Client: My target is the HicB-like antitoxin domain-containing protein from the Microgenomates group: MIPNFYLSGVAIVLRTYDKTPWGEIMYNIAMAKKVRKNVLNYRVIIEKERYDDGSIVYSASCPTLGVFDYGDSIEEVQTSIKDGIESAIEFLTEQGREIPTDIPEESIVTFTEVKIPPKSVNLIAA

My starting nanobody, numbered sequentially, is: EVQLQASGGGLVQAGGSLRLSCAASGRTHRISAAAWFRQAPGKEREFVTAIIMLNDSTSYTDSVKGRFTISRDNAKNTVYLEMNSLKPEDTAVYYCATVQRIQVDGIPLPSAYEYWGQGTQVTVSS

Folding the sequences together gives this model.
Amino acid sequence: MIPNFYLSGVAIVLRTYDKTPWGEIMYNIAMAKKVRKNVLNYRVIIEKERYDDGSIVYSASCPTLGVFDYGDSIEEVQTSIKDGIESAIEFLTEQGREIPTDIPEESIVTFTEVKIPPKSVNLIAA
Amino acid sequence: EVQLQASGGGLVQAGGSLRLSCAASGRTHRISAAAWFRQAPGKEREFVTAIIMLNDSTSYTDSVKGRFTISRDNAKNTVYLEMNSLKPEDTAVYYCATVQRIQVDGIPLPSAYEYWGQGTQVTVSS
Repeated sequence: MIPNFYLSGVAIVLRTYDKTPWGEIMYNIAMAKKVRKNVLNYRVIIEKERYDDGSIVYSASCPTLGVFDYGDSIEEVQTSIKDGIESAIEFLTEQGREIPTDIPEESIVTFTEVKIPPKSVNLIAA
Repeated sequence: EVQLQASGGGLVQAGGSLRLSCAASGRTHRISAAAWFRQAPGKEREFVTAIIMLNDSTSYTDSVKGRFTISRDNAKNTVYLEMNSLKPEDTAVYYCATVQRIQVDGIPLPSAYEYWGQGTQVTVSS
């Protein structure tokens, strides 16, 4: 295997055996990294909330910036929280404050199954 | 659109207690935060306390920590302010307010809130 070579180690992790000239590969990796440098990333946690009257809303939170919002659909709340994040960045910039960000490659979200301990059955939230 | 009705104010002697209520109607499931503000005569409106609906996180201005407690009752769409060990300095009109989108550092700012109750007078005598 000819190893993929990277200018950053971030843009693309490919196992490739193509015949593409190495110069073109390095150029494409550099352009991909340049595009990624033009954005900031934030994790957003969206949860569906169900109420006794049958209504459904979606909450969104950006823990890194402390931005919270609600919407009637996932699409609505994604748009709304993005606007909130952009406003927070503008606010921090106007104050000359450091703008925290997330690094997507350093975050992993998983679900872990555990057995229900017998004494716990009646204590589990619905 | 949310309508807020604050109530529960009154006259009480120093060291006494009161519980304020803020009943919400309308589109109440999109409220991300609720807060109490107060305005003493000749003073600007100041932040007292807030609760974030997503996780029930609370914050308090320093002068009321340990004496005031914010809470909510989702079934009644009502936010409460329990005030204990009242001092003459707590005399003010108390306003409740809500907002759908929480902005960075916005929780203590009156300008961050969309909907306001009409206020309820609290008078603490010596």

Consultant: Every structure and binding outcome here is computed, not measured.

Client: What's the verdict on S32V/L54I?

Consultant: Unfavorable: weaker predicted binding. In the parent, binder Ser32 in CDR1 rests against target Tyr70, and Leu54 in CDR2 against target Phe68. The mutant has no reliable pose. Both replacements branch close to the backbone and may fit poorly, but their effects can't be separated.

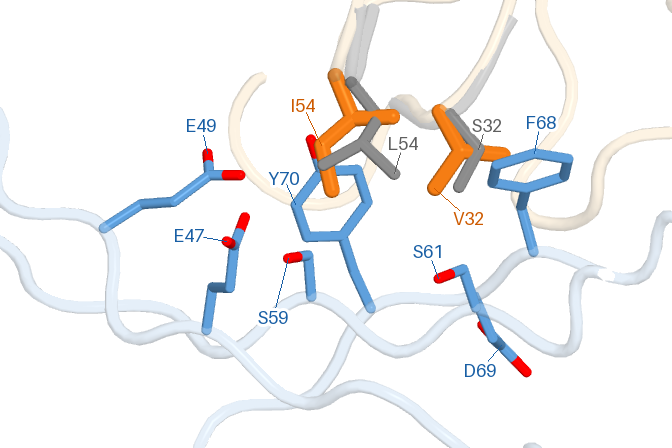
S32V/L54I overlaid on the parent's pose near target Phe68 and Tyr70, with old side chains gray, new ones orange and target residues blue. In every panel, a dashed line is a polar contact in that particular model; some don't hold up in repeat predictions, and the text doesn't count them.

Client: Judge H29Y/D105G: does binding drop?

Consultant: Yes, it is predicted to drop. Binder His29 packs against target Tyr51 and hydrogen-bonds to Asp53 and Ser55, while Asp105 in CDR3 meets target Phe91 and forms a salt bridge with Arg97. Glycine cannot supply that bridge, but the mutant's placement is uncertain and either mutation could be responsible.

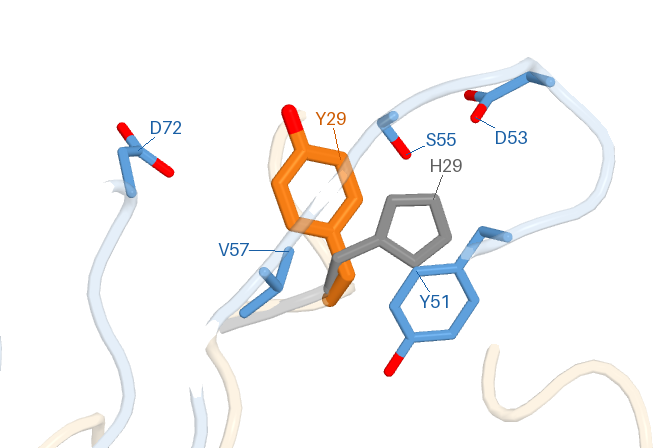
H29Y beside target Tyr51, Asp53 and Ser55.

Client: Would R101S lose grip on the target?

Consultant: Yes, its modelled grip loosens. Binder Arg101 lies against target Asp69, Asp83 and Gly84, with a salt bridge to Asp69 and hydrogen bonds to Ser80. No dependable pose emerges. Serine is probably too short to span this acidic site between strand and helix.

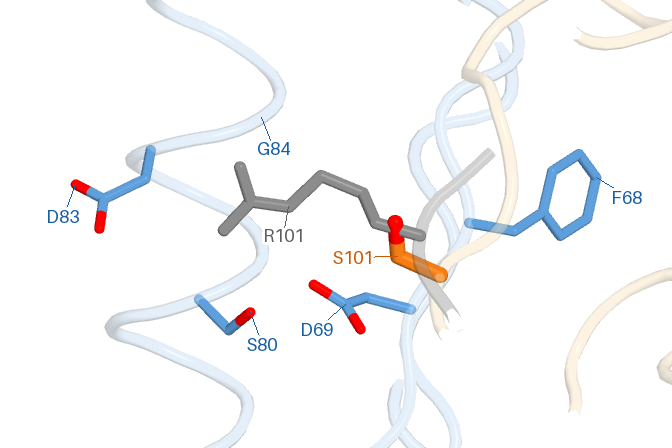
R101S overlaid on the parent's pose near target Asp69, Ser80 and Asp83.

Client: Would R101K/I102F bind better or worse than the parent?

Consultant: Worse, by prediction, with no settled pose. Lysine keeps binder Arg101's charge but lacks its flat hydrogen-bonding head. Binder Ile102 pairs backbone to backbone with target Phe68 and packs against it, an arrangement that a bulky ring might disturb. Neither mutation is isolated.

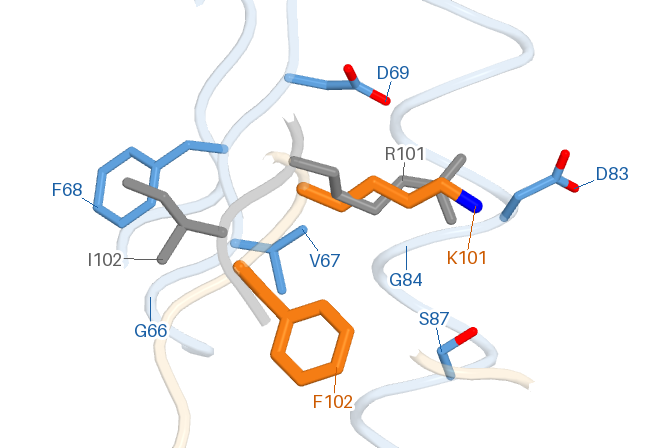
R101K/I102F near target Phe68, Asp69 and Asp83.

Client: Imagine only R30A. How would affinity compare?

Consultant: Predicted affinity is much higher, so this becomes the parent. Binder Arg30 packs against target Tyr70 and forms salt bridges with Asp72 and Glu76, whereas alanine only grazes Tyr70. Meanwhile binder Ser32 gains hydrogen bonds to the backbone of target Phe68 and Asp69. Binder Arg101 picks up target Val67 but loses its Asp69 bridge, and binder Val104 leaves target Ala88 and Phe91. The gain may come from the loops settling differently along the target strand.

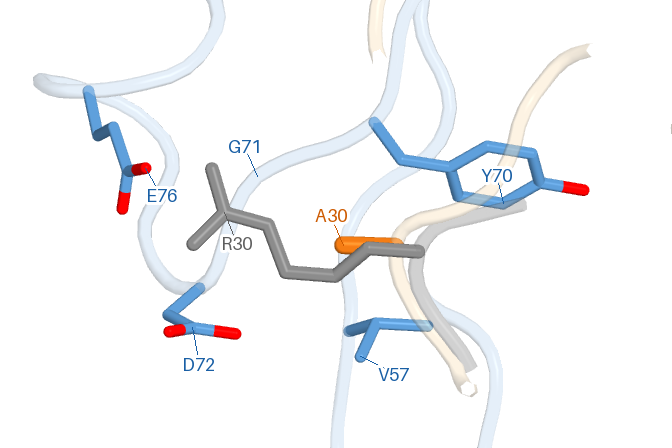
R30A near target Tyr70, Asp72 and Glu76.

Client: After D105Y, does the binder attach better?

Consultant: No, it is expected to attach far less well, and its position is unresolved. Tyrosine might seem suited to neighboring target Phe91, but it gives up binder Asp105's salt bridge with target Arg97. That suggests charge matters more here than a ring.

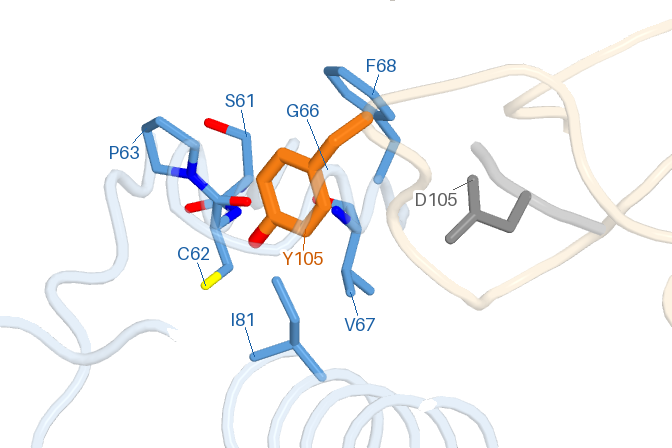
D105Y overlaid on the parent's pose, with target Gly66, Val67 and Phe68.

Client: What's the verdict on Q103F?

Consultant: Very unfavorable: much weaker predicted binding, without a trustworthy pose. Binder Gln103 in CDR3 sits against target Val67 and Ala88 and hydrogen-bonds to the backbone of Leu65. Phenylalanine has no polar tip and may be too broad for this spot.

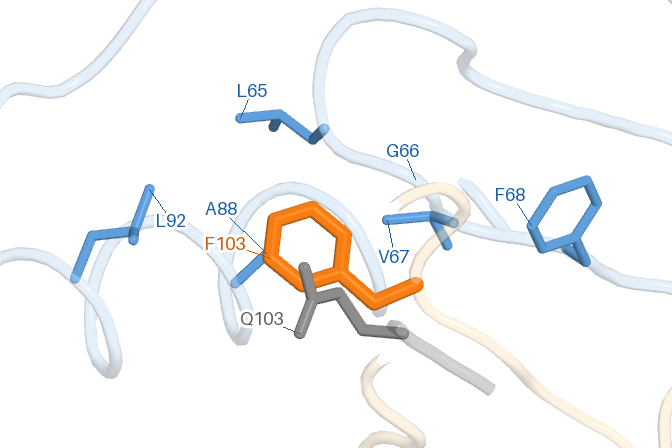
Q103F overlaid on the parent's pose near target Leu65, Val67 and Ala88.

Client: Judge L54T/N55S: does binding drop?

Consultant: Yes, sharply in the prediction, and the pose is uncertain. Binder Leu54 covers target Phe68, which binder Asn55 merely brushes. Smaller, polar threonine plausibly covers that ring less well, though the serine could contribute too.

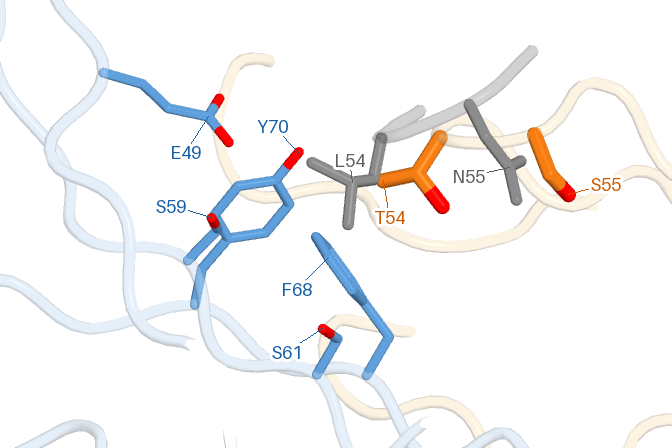
L54T/N55S near target Phe68 and Tyr70.

Client: Would I102L lose grip?

Consultant: Yes, its computed grip loosens greatly. Yet binder Leu102 keeps both the backbone pairing and the packing with target Phe68, while binder Arg101 trades its contact with target Val67 for the Asp69 bridge. These contacts don't explain so large a loss. Isoleucine's branching may help hold the loop extended.

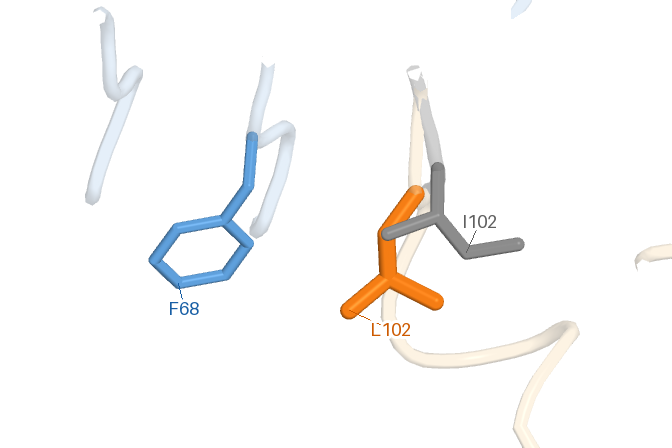
I102L against target Phe68.

Client: Would R27N/S32R bind better or worse?

Consultant: Far worse, as modelled, with no convincing pose. Binder Arg27 in CDR1 forms salt bridges with target Asp72 and Glu76, which neutral asparagine cannot. Binder Ser32 sits close to the backbone of target Phe68 and Asp69, where arginine may not fit. Either could account for it.

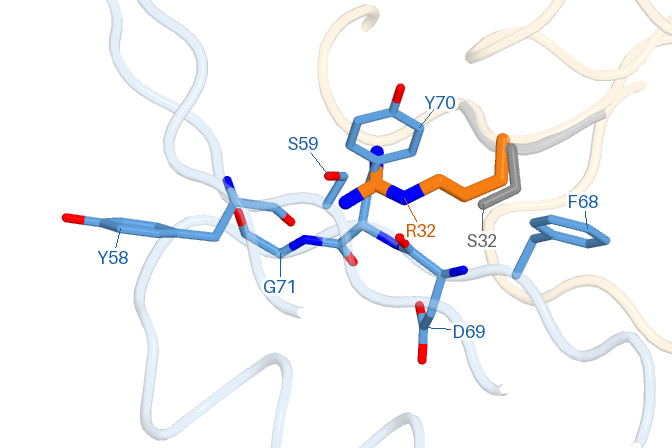
S32R overlaid on the parent's pose near target Phe68, Asp69 and Tyr70.

Client: Imagine only R27L. How would affinity compare?

Consultant: Predicted affinity is much lower, and the binder finds no clear placement. Leucine offers a hydrocarbon to target Asp72 and Glu76 in place of a positive charge. This time position 27 changes alone, suggesting its salt bridges matter.

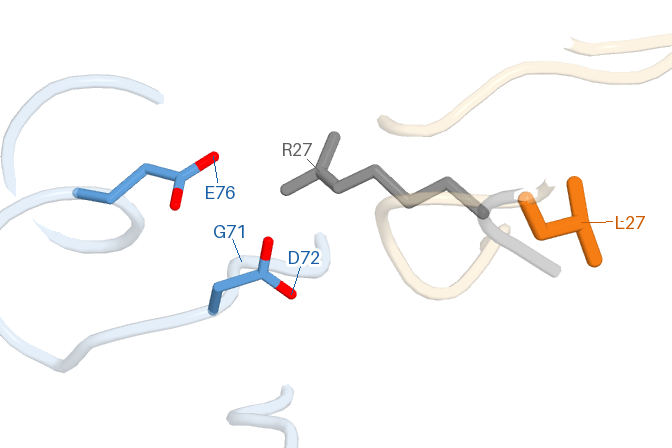
R27L overlaid on the parent's pose near target Asp72 and Glu76.

Client: After S32P, does it attach better?

Consultant: No, far less well by prediction, with the pose in doubt. Proline has neither a hydroxyl nor a backbone NH, so it cannot donate hydrogen bonds to target Phe68 and Asp69 as serine can. It may also distort CDR1.

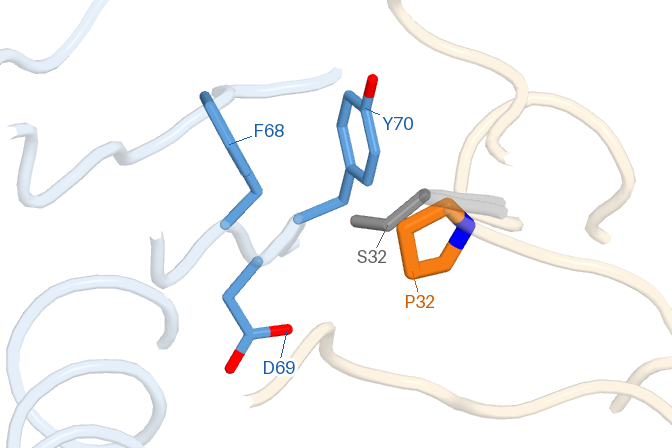
S32P beside target Phe68, Asp69 and Tyr70.

Client: What's the verdict on A30F/S32I?

Consultant: Very unfavorable: much weaker modelled binding and no reliable pose. Binder Ala30, lightly touching target Tyr70, becomes a large ring, and Ser32 loses its hydroxyl beside the target backbone. Blame can't be assigned, although every mutant replacing Ser32 has fared worse.

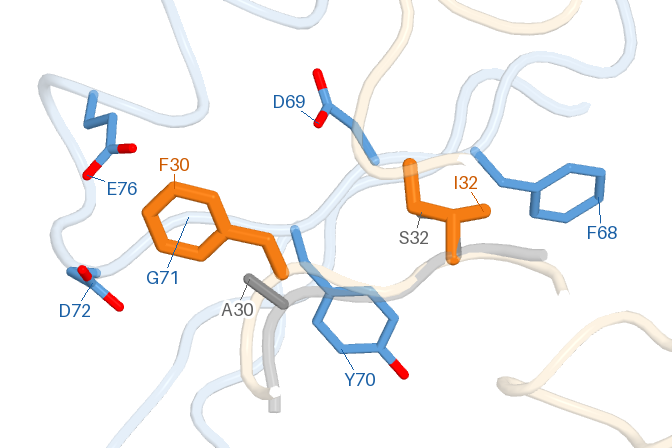
A30F/S32I overlaid on the parent's pose near target Phe68, Asp69 and Tyr70.

Client: Judge H29R/Q100R: does binding drop?

Consultant: No, predicted binding climbs, and both mutations carry forward. Binder Arg29 keeps histidine's packing against target Tyr51, drops Val57, and adds a salt bridge with Asp53 and a hydrogen bond to Ser55. In CDR3, binder Arg100 turns glutamine's hydrogen bond with target Asp69 into a salt bridge, keeps the Tyr70 contacts and reaches Ser80. Both plausibly complement this acidic surface, but their shares are unknown.

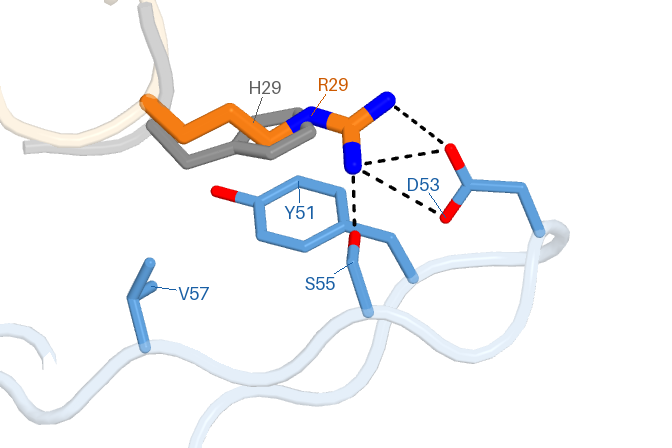
H29R near target Tyr51, Asp53 and Ser55.

Client: Would A30R/G106T lose grip?

Consultant: No, its modelled grip tightens, making it the parent. Where alanine barely reached target Tyr70, the restored binder Arg30 packs against it and bridges to Asp72 and Glu76. Binder Thr106 meets target Phe91, whereas glycine had no steady contact. Since removing Arg30 helped earlier, either its value depends on the surrounding residues or threonine supplies the gain.

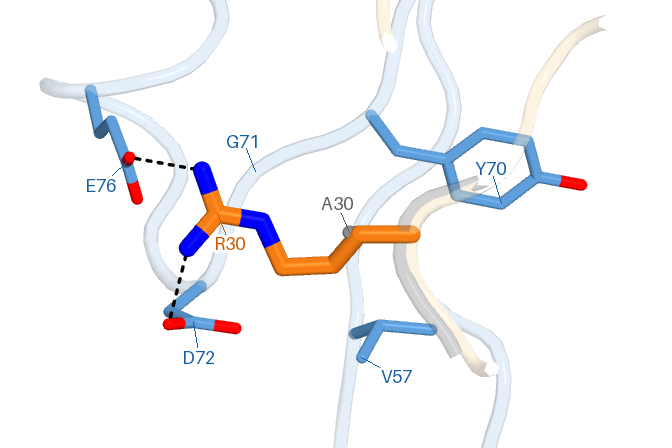
A30R near target Tyr70, Asp72 and Glu76.

Client: Would D105E bind better or worse?

Consultant: Neither; predicted binding is about the same, so the parent keeps Asp105. Glutamate preserves the packing against target Phe91 and the salt bridge with Arg97. The site apparently tolerates extra length when the charge stays.

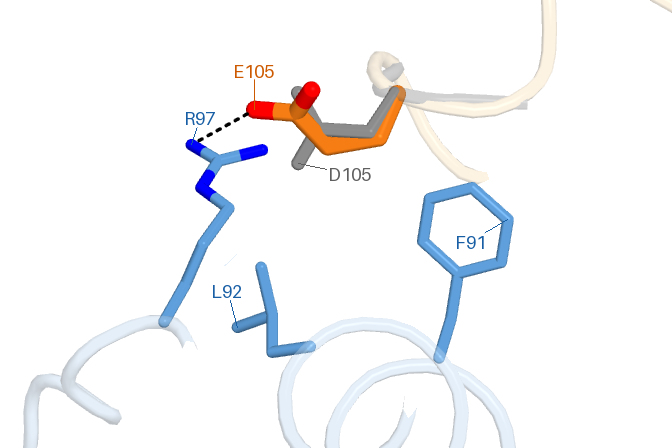
D105E beside target Phe91 and Arg97.

Client: Imagine R30F/R101K. How would affinity compare?

Consultant: Computed affinity is much lower, and the pose shifts. Binder Phe30 lies against target Phe68, Asp69 and Tyr70, without the bridges to Asp72 and Glu76. Binder Lys101 keeps target Asp69 and Ser80 and pairs with Phe68's backbone, but loses Val67, Asp83 and Gly84. Binder Arg29 also abandons its partners for target Glu49. The loss may reflect this whole rearrangement.

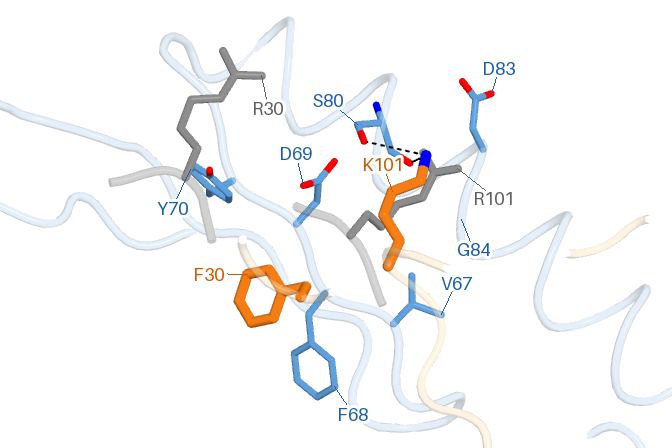
R30F/R101K near target Asp69, Tyr70, Ser80 and Asp83.

Client: After R29Y/R101K, does it attach better?

Consultant: No, it is predicted to attach less well. Binder Tyr29 packs against target Tyr51, Ser55 and Val57 but forfeits the Asp53 bridge and the Ser55 hydrogen bond. Binder Lys101 holds target Asp69, Ser80 and Gly84 but misses Val67 and Asp83. Binder Ser32 gains contact with target Tyr70, apparently not enough to compensate. Either mutation could be costly.

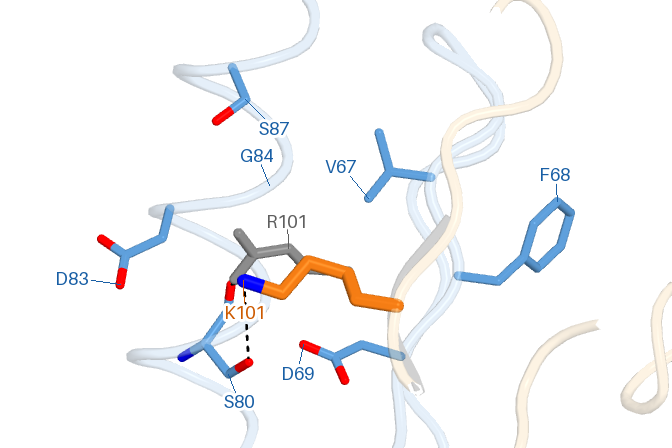
R101K near target Val67, Asp69, Ser80 and Asp83.

Client: Which design is best overall?

Consultant: The one carrying H29R/Q100R/G106T, with Arg30 restored. It has a confidently modelled interface and far better predicted binding than the start: EVQLQASGGGLVQAGGSLRLSCAASGRTRRISAAAWFRQAPGKEREFVTAIIMLNDSTSYTDSVKGRFTISRDNAKNTVYLEMNSLKPEDTAVYYCATVRRIQVDTIPLPSAYEYWGQGTQVTVSS

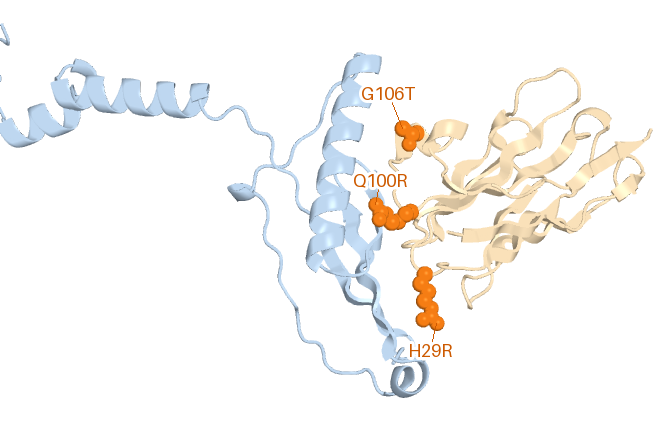
The final complex, with the target pale blue, the binder pale orange and side chains that differ from the start as orange spheres.

Client: What does this target want from a binder?

Consultant: The predictions favor arginines facing its acidic residues: binder Arg27 at target Asp72, Arg29 at Asp53, Arg100 at Asp69 and Glu76, and Arg101 among Asp69, Ser80 and Asp83. Binder Arg30 also meets target Asp72 and Glu76, though its benefit is less certain.

Along the target's Gly66 to Tyr70 strand, they favor backbone pairing by binder Ile102 and Val104, a small hydrogen-bonding Ser32, and Leu54 covering target Phe68. Binder position 103 suits glutamine, position 105 suits an acid facing target Arg97, and Thr106 adds packing against target Phe91.

They disfavor replacing Ser32, removing the charge at 27 or 105, and shortening Arg101. Every mutant introducing an aromatic ring fares worse, though most carry another mutation. Even a conservative swap needs caution, as I102L keeps its own contacts yet loses much predicted affinity.